# A helical minibinder against a Candidatus Babela massiliensis transmembrane protein

A surface of largely nonpolar helices offers few hydrogen bonds or charges to hold a partner in register. This site on a transmembrane protein from Candidatus Babela massiliensis posed that problem. All structures and outcomes here were computed rather than measured, with each effect judged by comparing how the predicted interfaces scored.

Target sequence: MKRLFCLSSLILSLLSFATYINCNVYNDIHQAIEKSMPQYLRKCLLKVNLSQSQKEDYLSLAKAKKKIREKKINLDKIKPKINKSESCAWAMLGTTGYGIVSTALVGKFLFYKDMRQAAECGALALGSFALTYFIYQYFKEVREENFRTRKQKYIDSVKVQTVLEKFI

Starting binder: DDDDEEYESSSGFIKAAREIAKIVNKIIDFIIKHVRKRYKNPKQRRFAIKILKEIKQGASRGFKIIIEFLEDDDDDDDD

Predicted structure:
Amino acid sequence: MKRLFCLSSLILSLLSFATYINCNVYNDIHQAIEKSMPQYLRKCLLKVNLSQSQKEDYLSLAKAKKKIREKKINLDKIKPKINKSESCAWAMLGTTGYGIVSTALVGKFLFYKDMRQAAECGALALGSFALTYFIYQYFKEVREENFRTRKQKYIDSVKVQTVLEKFI
Amino acid sequence: DDDDEEYESSSGFIKAAREIAKIVNKIIDFIIKHVRKRYKNPKQRRFAIKILKEIKQGASRGFKIIIEFLEDDDDDDDD
């Protein structure tokens, strides 16, 4: 049952991805609105004649996306967030894991009364945990830059809505 | 609604990280107790215990940071 459930989730993800890629020019318009790219949207709109129904659908999508980005900005003001860079997450996990291993070696060498090796492994453990702390401080600095990026994406989503309103 | 299942998976990982942190602290305390009991040279004993206490503080900070990172549920995949 778990295997069938996991396989079903994978298949649904693939079908969603395939459906999303289906149209050339109209997919480009949809992507420009989703990613809040007003200059690219303007280029795409010049290539095609949209029906009134299509224009209204795209405007509705743009308004929904603007609301989502506005909500994210308001949430960032209340709850500061850390950048979820995959590389930095692996680095923090690695330095903490190495620190744990080095701590176990300190215990081993203290049990065998080898003070020199215990001190060397102790220095490695302390250095590893300090490095985890420095990687985390780097994440905190990048958090302010990520907020500016989200603010810019909100501004761009407003511009996307304006572009669509002019084409109606 | 699949968001709750995904969040529960992350919450389970956070709970596991907290339990591992507790176990690591208990192991360090056990090693300190062993050093107090078995080391007769007071200079070696004090030095070993000082190092182990500093490692305990460093490990606690490291796990706290990992847990804070895992609790951050900011999904920014609009790009």

The binder had two helices and an acidic tail. Each design was made from the incumbent, the best design up to that point, and compared with it.

## The two helices and the acidic tail

L70Y, late in helix 2, left predicted binding unchanged. The leucine had no steady target contact and the tyrosine only grazed target L93, while binder I66 lost its packing on target M92 and binder E68 its hydrogen bond to target Y136. The change was not kept.

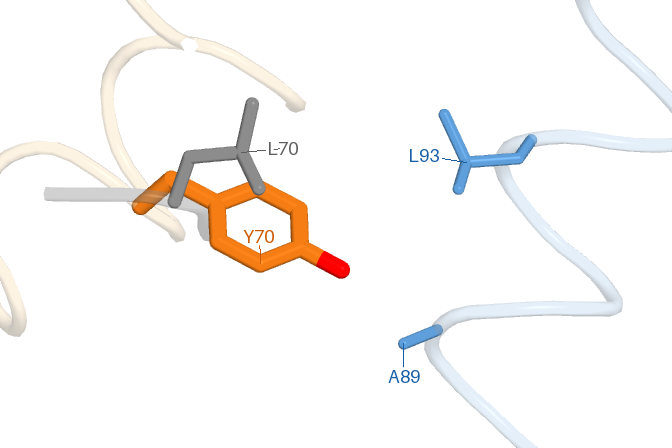
L70Y is shown near target A89 and L93, with the old side chain gray, the new one orange and target residues blue. Dashes in these pictures mark polar contacts in a single prediction; the text counts only contacts that most of the models share.

A48R/D74V, both in helix 2, gave a poorer predicted binder. Binder A48 had lightly touched target L110 and M115, and binder D74 had brushed target K84, but the variant could not be placed reliably. A long, charged arginine may have suited the nonpolar L110 patch badly, although its effect was not separated from the valine's.

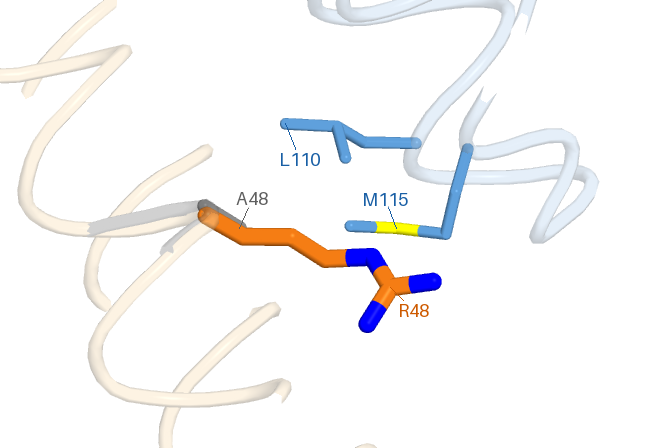
A48R is shown beside target L110 and M115, with the variant laid onto the earlier design's pose.

With V35A/I65Q, the modelled interaction got weaker. V35 in binder helix 1 had rested against target L110, and I65 in helix 2 against target Y133 and Y136. Both changes removed nonpolar surface, a plausible cost, but the variant's placement was uncertain and neither could be blamed alone.

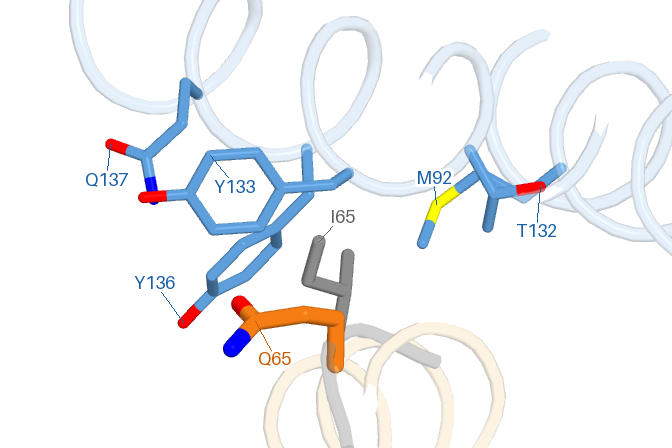
I65Q is shown with target M92, T132, Y133, Y136 and Q137.

D76A made no real difference to predicted affinity. This tail aspartate had formed salt bridges with target K72 and R150, whereas alanine found no steady partner; binder E54 also lost its packing on target L126. Ion pairs on a flexible, exposed tail may have been worth little.

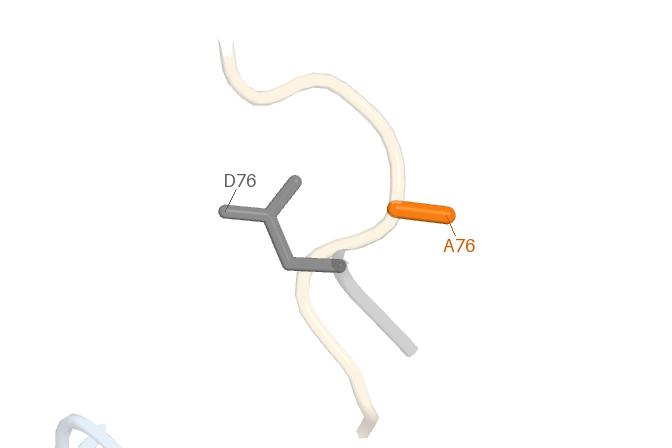
D76A is shown with the old binder laid onto the new pose and no target residue close enough to draw.

I28E/I65V came out about level by the score. In helix 1, glutamate kept only a trace of the isoleucine's packing on target T103. The smaller valine still reached target Y133 and Y136, and binder F47 and F69 gained packing on target M115 and Y136, respectively. Gains may have offset the loss.

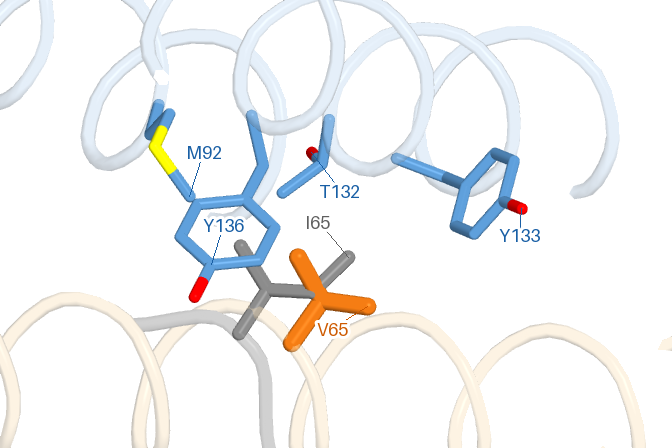
I65V is shown with target M92, T132, Y133 and Y136.

Predicted binding was unchanged by E5N/D73E. Position 5, in the binder's opening loop, had no lasting contact either way. At the end of helix 2, position 73 traded a salt bridge with target K84 for glancing contacts with target K79, P80 and K81, suggesting that this bridge was dispensable too.

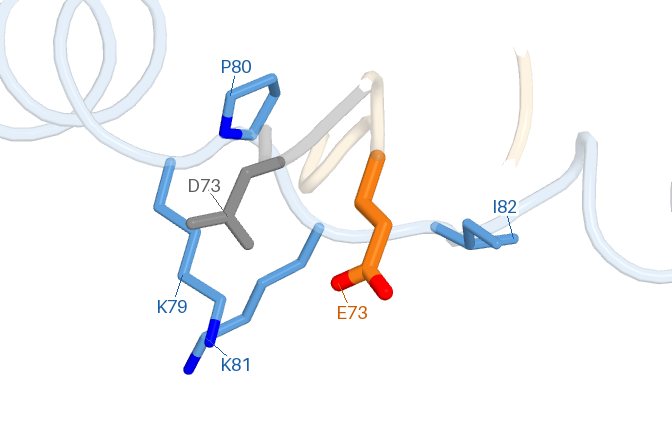
D73E is shown near target K79, P80, K81 and I82, with the old binder laid onto the new pose.

D72E/D74L was neither a better nor a poorer predicted binder. Binder D72 had lain against target K81, I82 and K84, with hydrogen bonds to the latter two, while glutamate only skimmed target Y136 and R143. Leucine lost the faint contact of binder D74 with target K84. The binder shifted, and its E68 lost the hydrogen bond to target Y136.

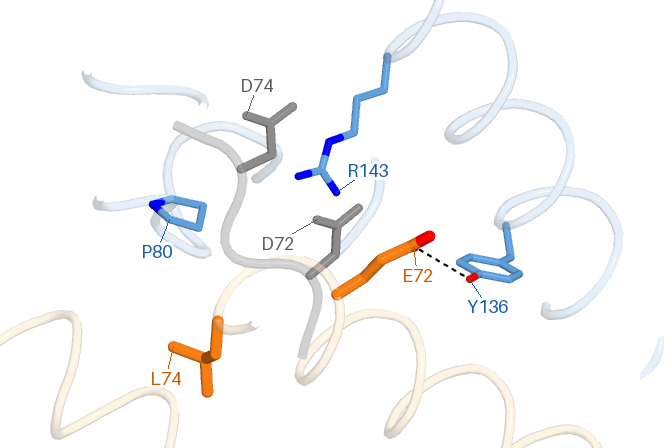
D72E/D74L is shown near target P80, Y136 and R143, with the old binder laid onto the new pose.

D72E alone also left predicted affinity about where it was. The binder again shifted and lost the D72 and E68 hydrogen bonds, leaving glutamate just touching target P80 and Y136. A new salt bridge from binder D2 to target K72 and packing of binder F63 on target T96 may have compensated. The starting design remained the incumbent.

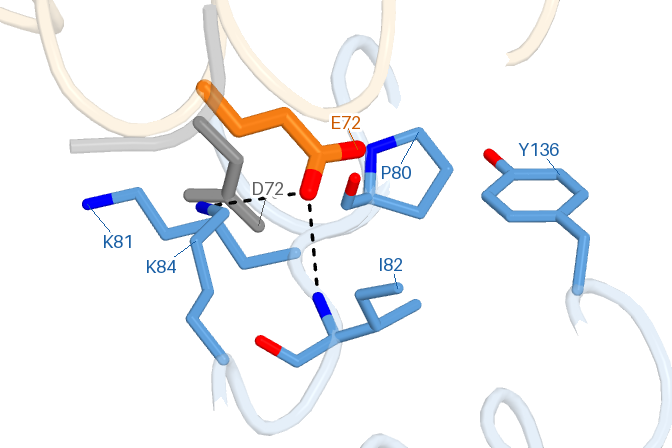
D72E is shown near target P80, K81, I82, K84 and Y136, with the old binder laid onto the new pose.

## The nonpolar face

After H34F, the modelled interaction was about as strong as before. Both rings, in helix 1, lay against target F111, so either seemed adequate there. Elsewhere, binder D72 lost its packing on target I82.

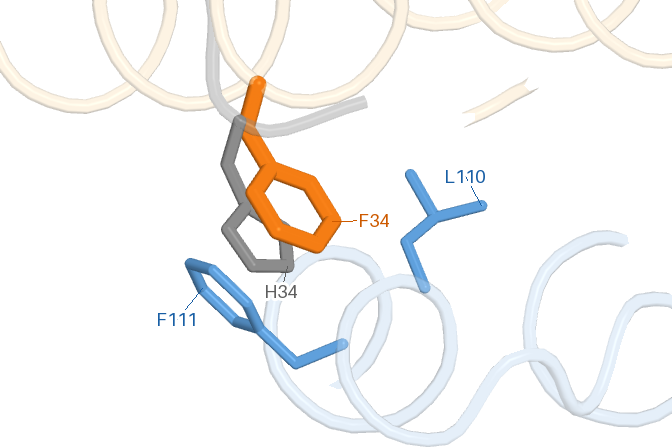
H34F is shown beside target L110 and F111.

I55E/D75M roughly tied with the incumbent by the score. In helix 2, glutamate kept the isoleucine's contacts with target T103, V106, A125 and L126. In the tail, methionine grazed target L75 and K81 where aspartate had grazed K72. Binder R38 gained a backbone hydrogen bond to target K113, and binder I66 lost its packing on target M92. Charge in such nonpolar surroundings is usually costly, and the contacts did not explain the tolerance.

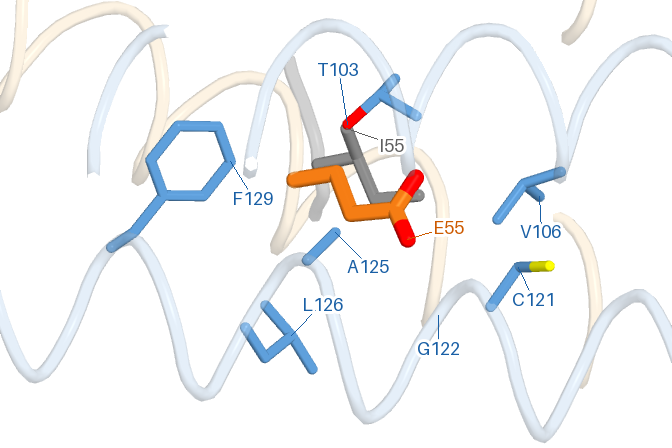
I55E is shown among target T103, V106, C121, G122, A125, L126 and F129.

G62A gave a far better predicted binder and became the incumbent. Glycine, within helix 2, had scarcely reached target T96 and T132, whereas alanine sat against target F129 and T132. The added methyl group probably filled a gap, and may also have steadied the helix, since alanine favors helices much more than glycine does. The gain came despite lost packing of binder I66 on target M92 and binder D72 on target I82.

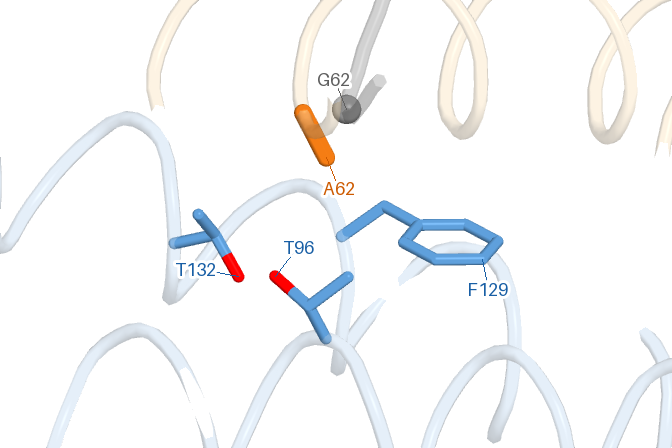
G62A is shown with target T96, F129 and T132.

Adding I51L/I65A improved predicted binding further, and both helix 2 changes were carried forward with G62A. Position 51 moved its packing from target A119 to G122, where the absent side chain presumably left room for leucine. Position 65 kept target Y136 but let go of Y133. Binder I66 and E68 gained packing on target T132 and Y136, respectively, while binder E54 loosened from target L126. The helix may have settled more snugly, but neither change was tested alone.

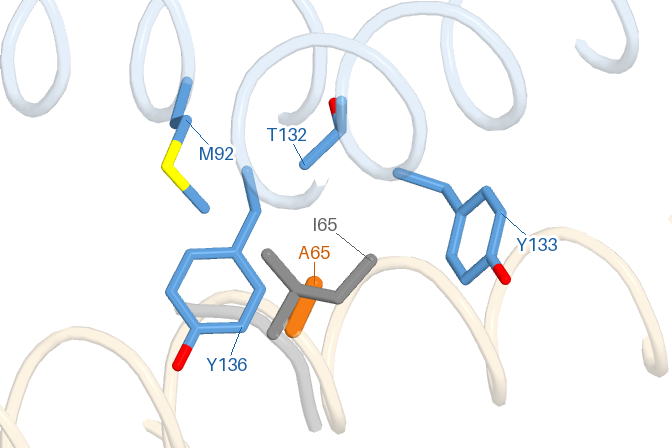
I65A is shown with target M92, T132, Y133 and Y136.

## Helix 1 and the rim of the interface

I31M left predicted affinity level with the new incumbent's. Isoleucine in helix 1 had rested on target G107, and methionine reached target T103 as well. The cost of ordering a more flexible side chain may have cancelled the added contact.

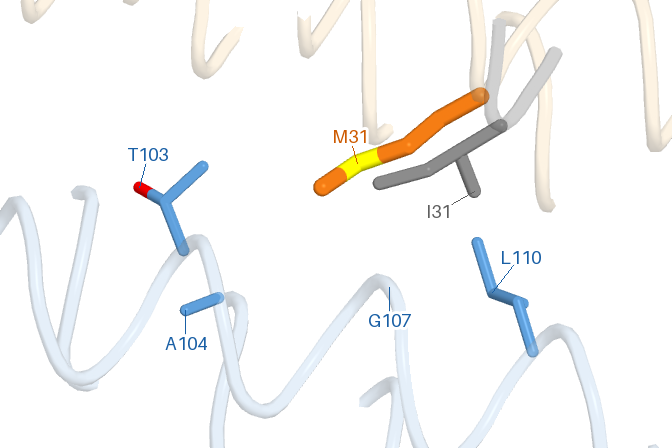
I31M is shown with target T103, A104, G107 and L110.

The modelled interaction held steady with D72E/D73E. In this incumbent, binder D72 formed a salt bridge with target R143; glutamate kept it and added a hydrogen bond to target Y136. Position 73 went from no steady contact to brushing target K81. Competition from water may have limited the new bond's value.

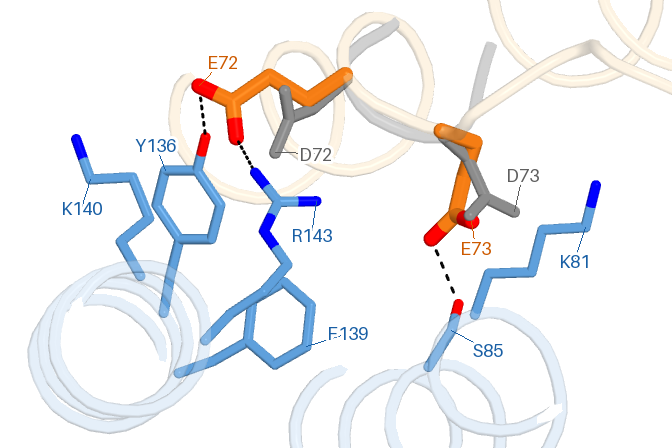
D72E/D73E is shown with target K81, S85, Y136, F139, K140 and R143.

I31M/D79N was neither superior nor inferior by the score. Methionine again added target T103 to the contact with G107, and the binder's last residue had no stable partner as either aspartate or asparagine.

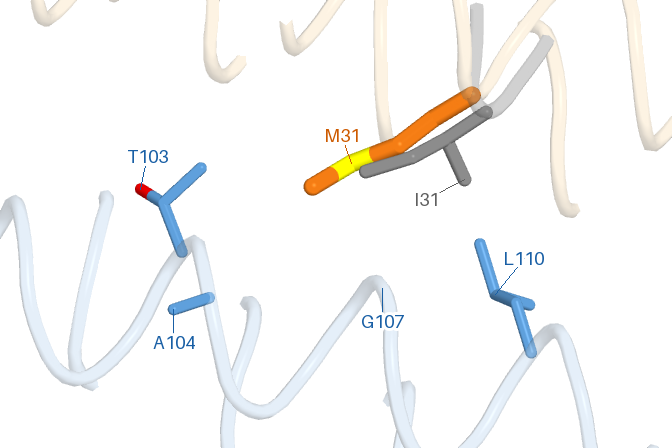
I31M, from I31M/D79N, is shown near target T103, A104, G107 and L110.

S10I/I31M likewise left predicted binding unchanged. Early in helix 1, isoleucine met target I82 where serine had made no steady contact. Methionine again spanned target T103 and G107, and binder D79 gained a salt bridge with target R69. Why these additions brought no benefit was unclear.

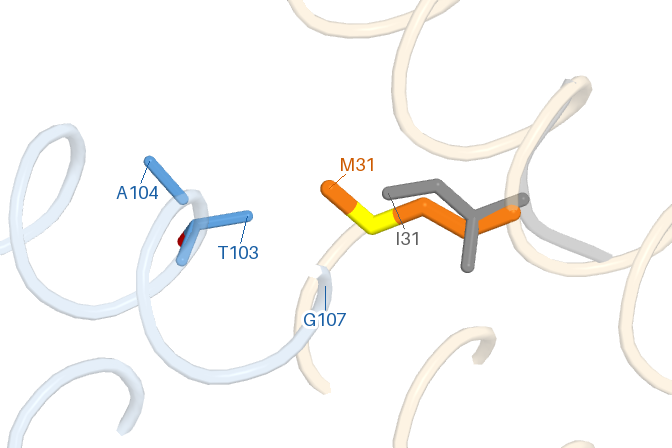
I31M is shown near target T103, A104 and G107, with the old binder laid onto the new pose.

E54D produced a comparable predicted binder. Both acids, in helix 2, only grazed target L126, so shortening the side chain probably sacrificed little. Binder I55 gained packing on target F129, and binder D75 on target K79.

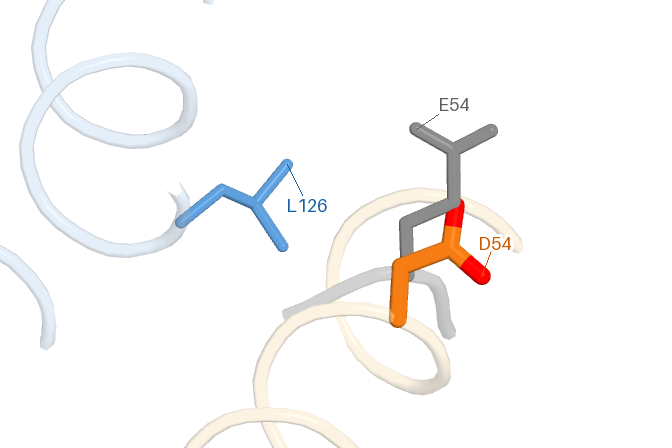
E54D is shown beside target L126.

With K50S, predicted affinity stayed about the same. Neither lysine nor serine at this helix 2 position engaged the target steadily, and renewed packing of binder E54 on target L126 brought no evident gain.

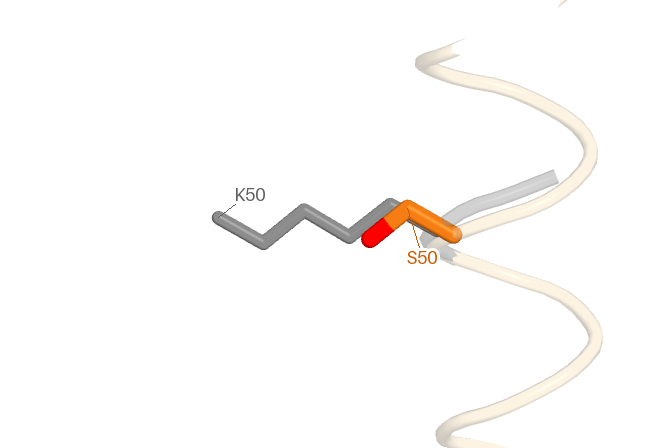
K50S is shown with no target residue close enough to draw.

## The interface as a whole

The best design carried I51L/G62A/I65A. It was a far better predicted binder than the start, and its interface was modelled with confidence.

Final binder: DDDDEEYESSSGFIKAAREIAKIVNKIIDFIIKHVRKRYKNPKQRRFAIKLLKEIKQGASRAFKAIIEFLEDDDDDDDD

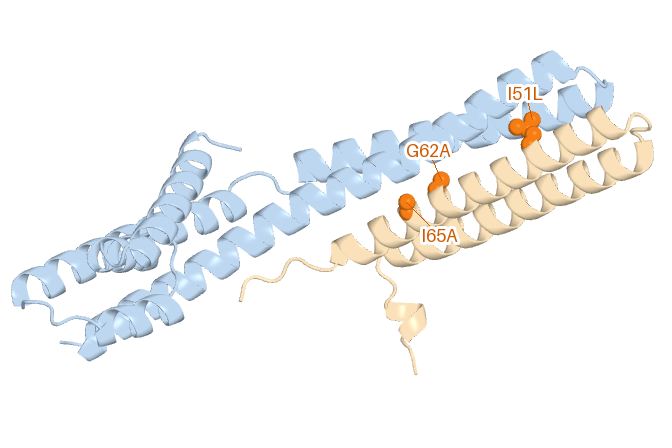
The final complex is shown with the target pale blue, the binder pale orange and the side chains changed by I51L/G62A/I65A as orange spheres.

The predictions favored a close, largely nonpolar fit along binder helix 2. The clearest preference was alanine over glycine at 62, facing target F129 and T132, followed by the pairing of leucine at 51 and alanine at 65, facing target G122 and Y136. Around them, the binder's aliphatic L52, I55 and I66 and aromatic F47, F63 and F69 covered the target helices. Binder V24, I28, I31 and H34 lined the target from I100 to F111, and binder Y39 hydrogen-bonded to the backbone of target L110.

The predictions gave no reward for reworking the acidic tail or adding peripheral contacts. They favored keeping small or aliphatic side chains beside target L110: arginine at binder 48, and alanine at 35 together with glutamine at 65, were the changes to avoid, though that evidence came only from paired changes.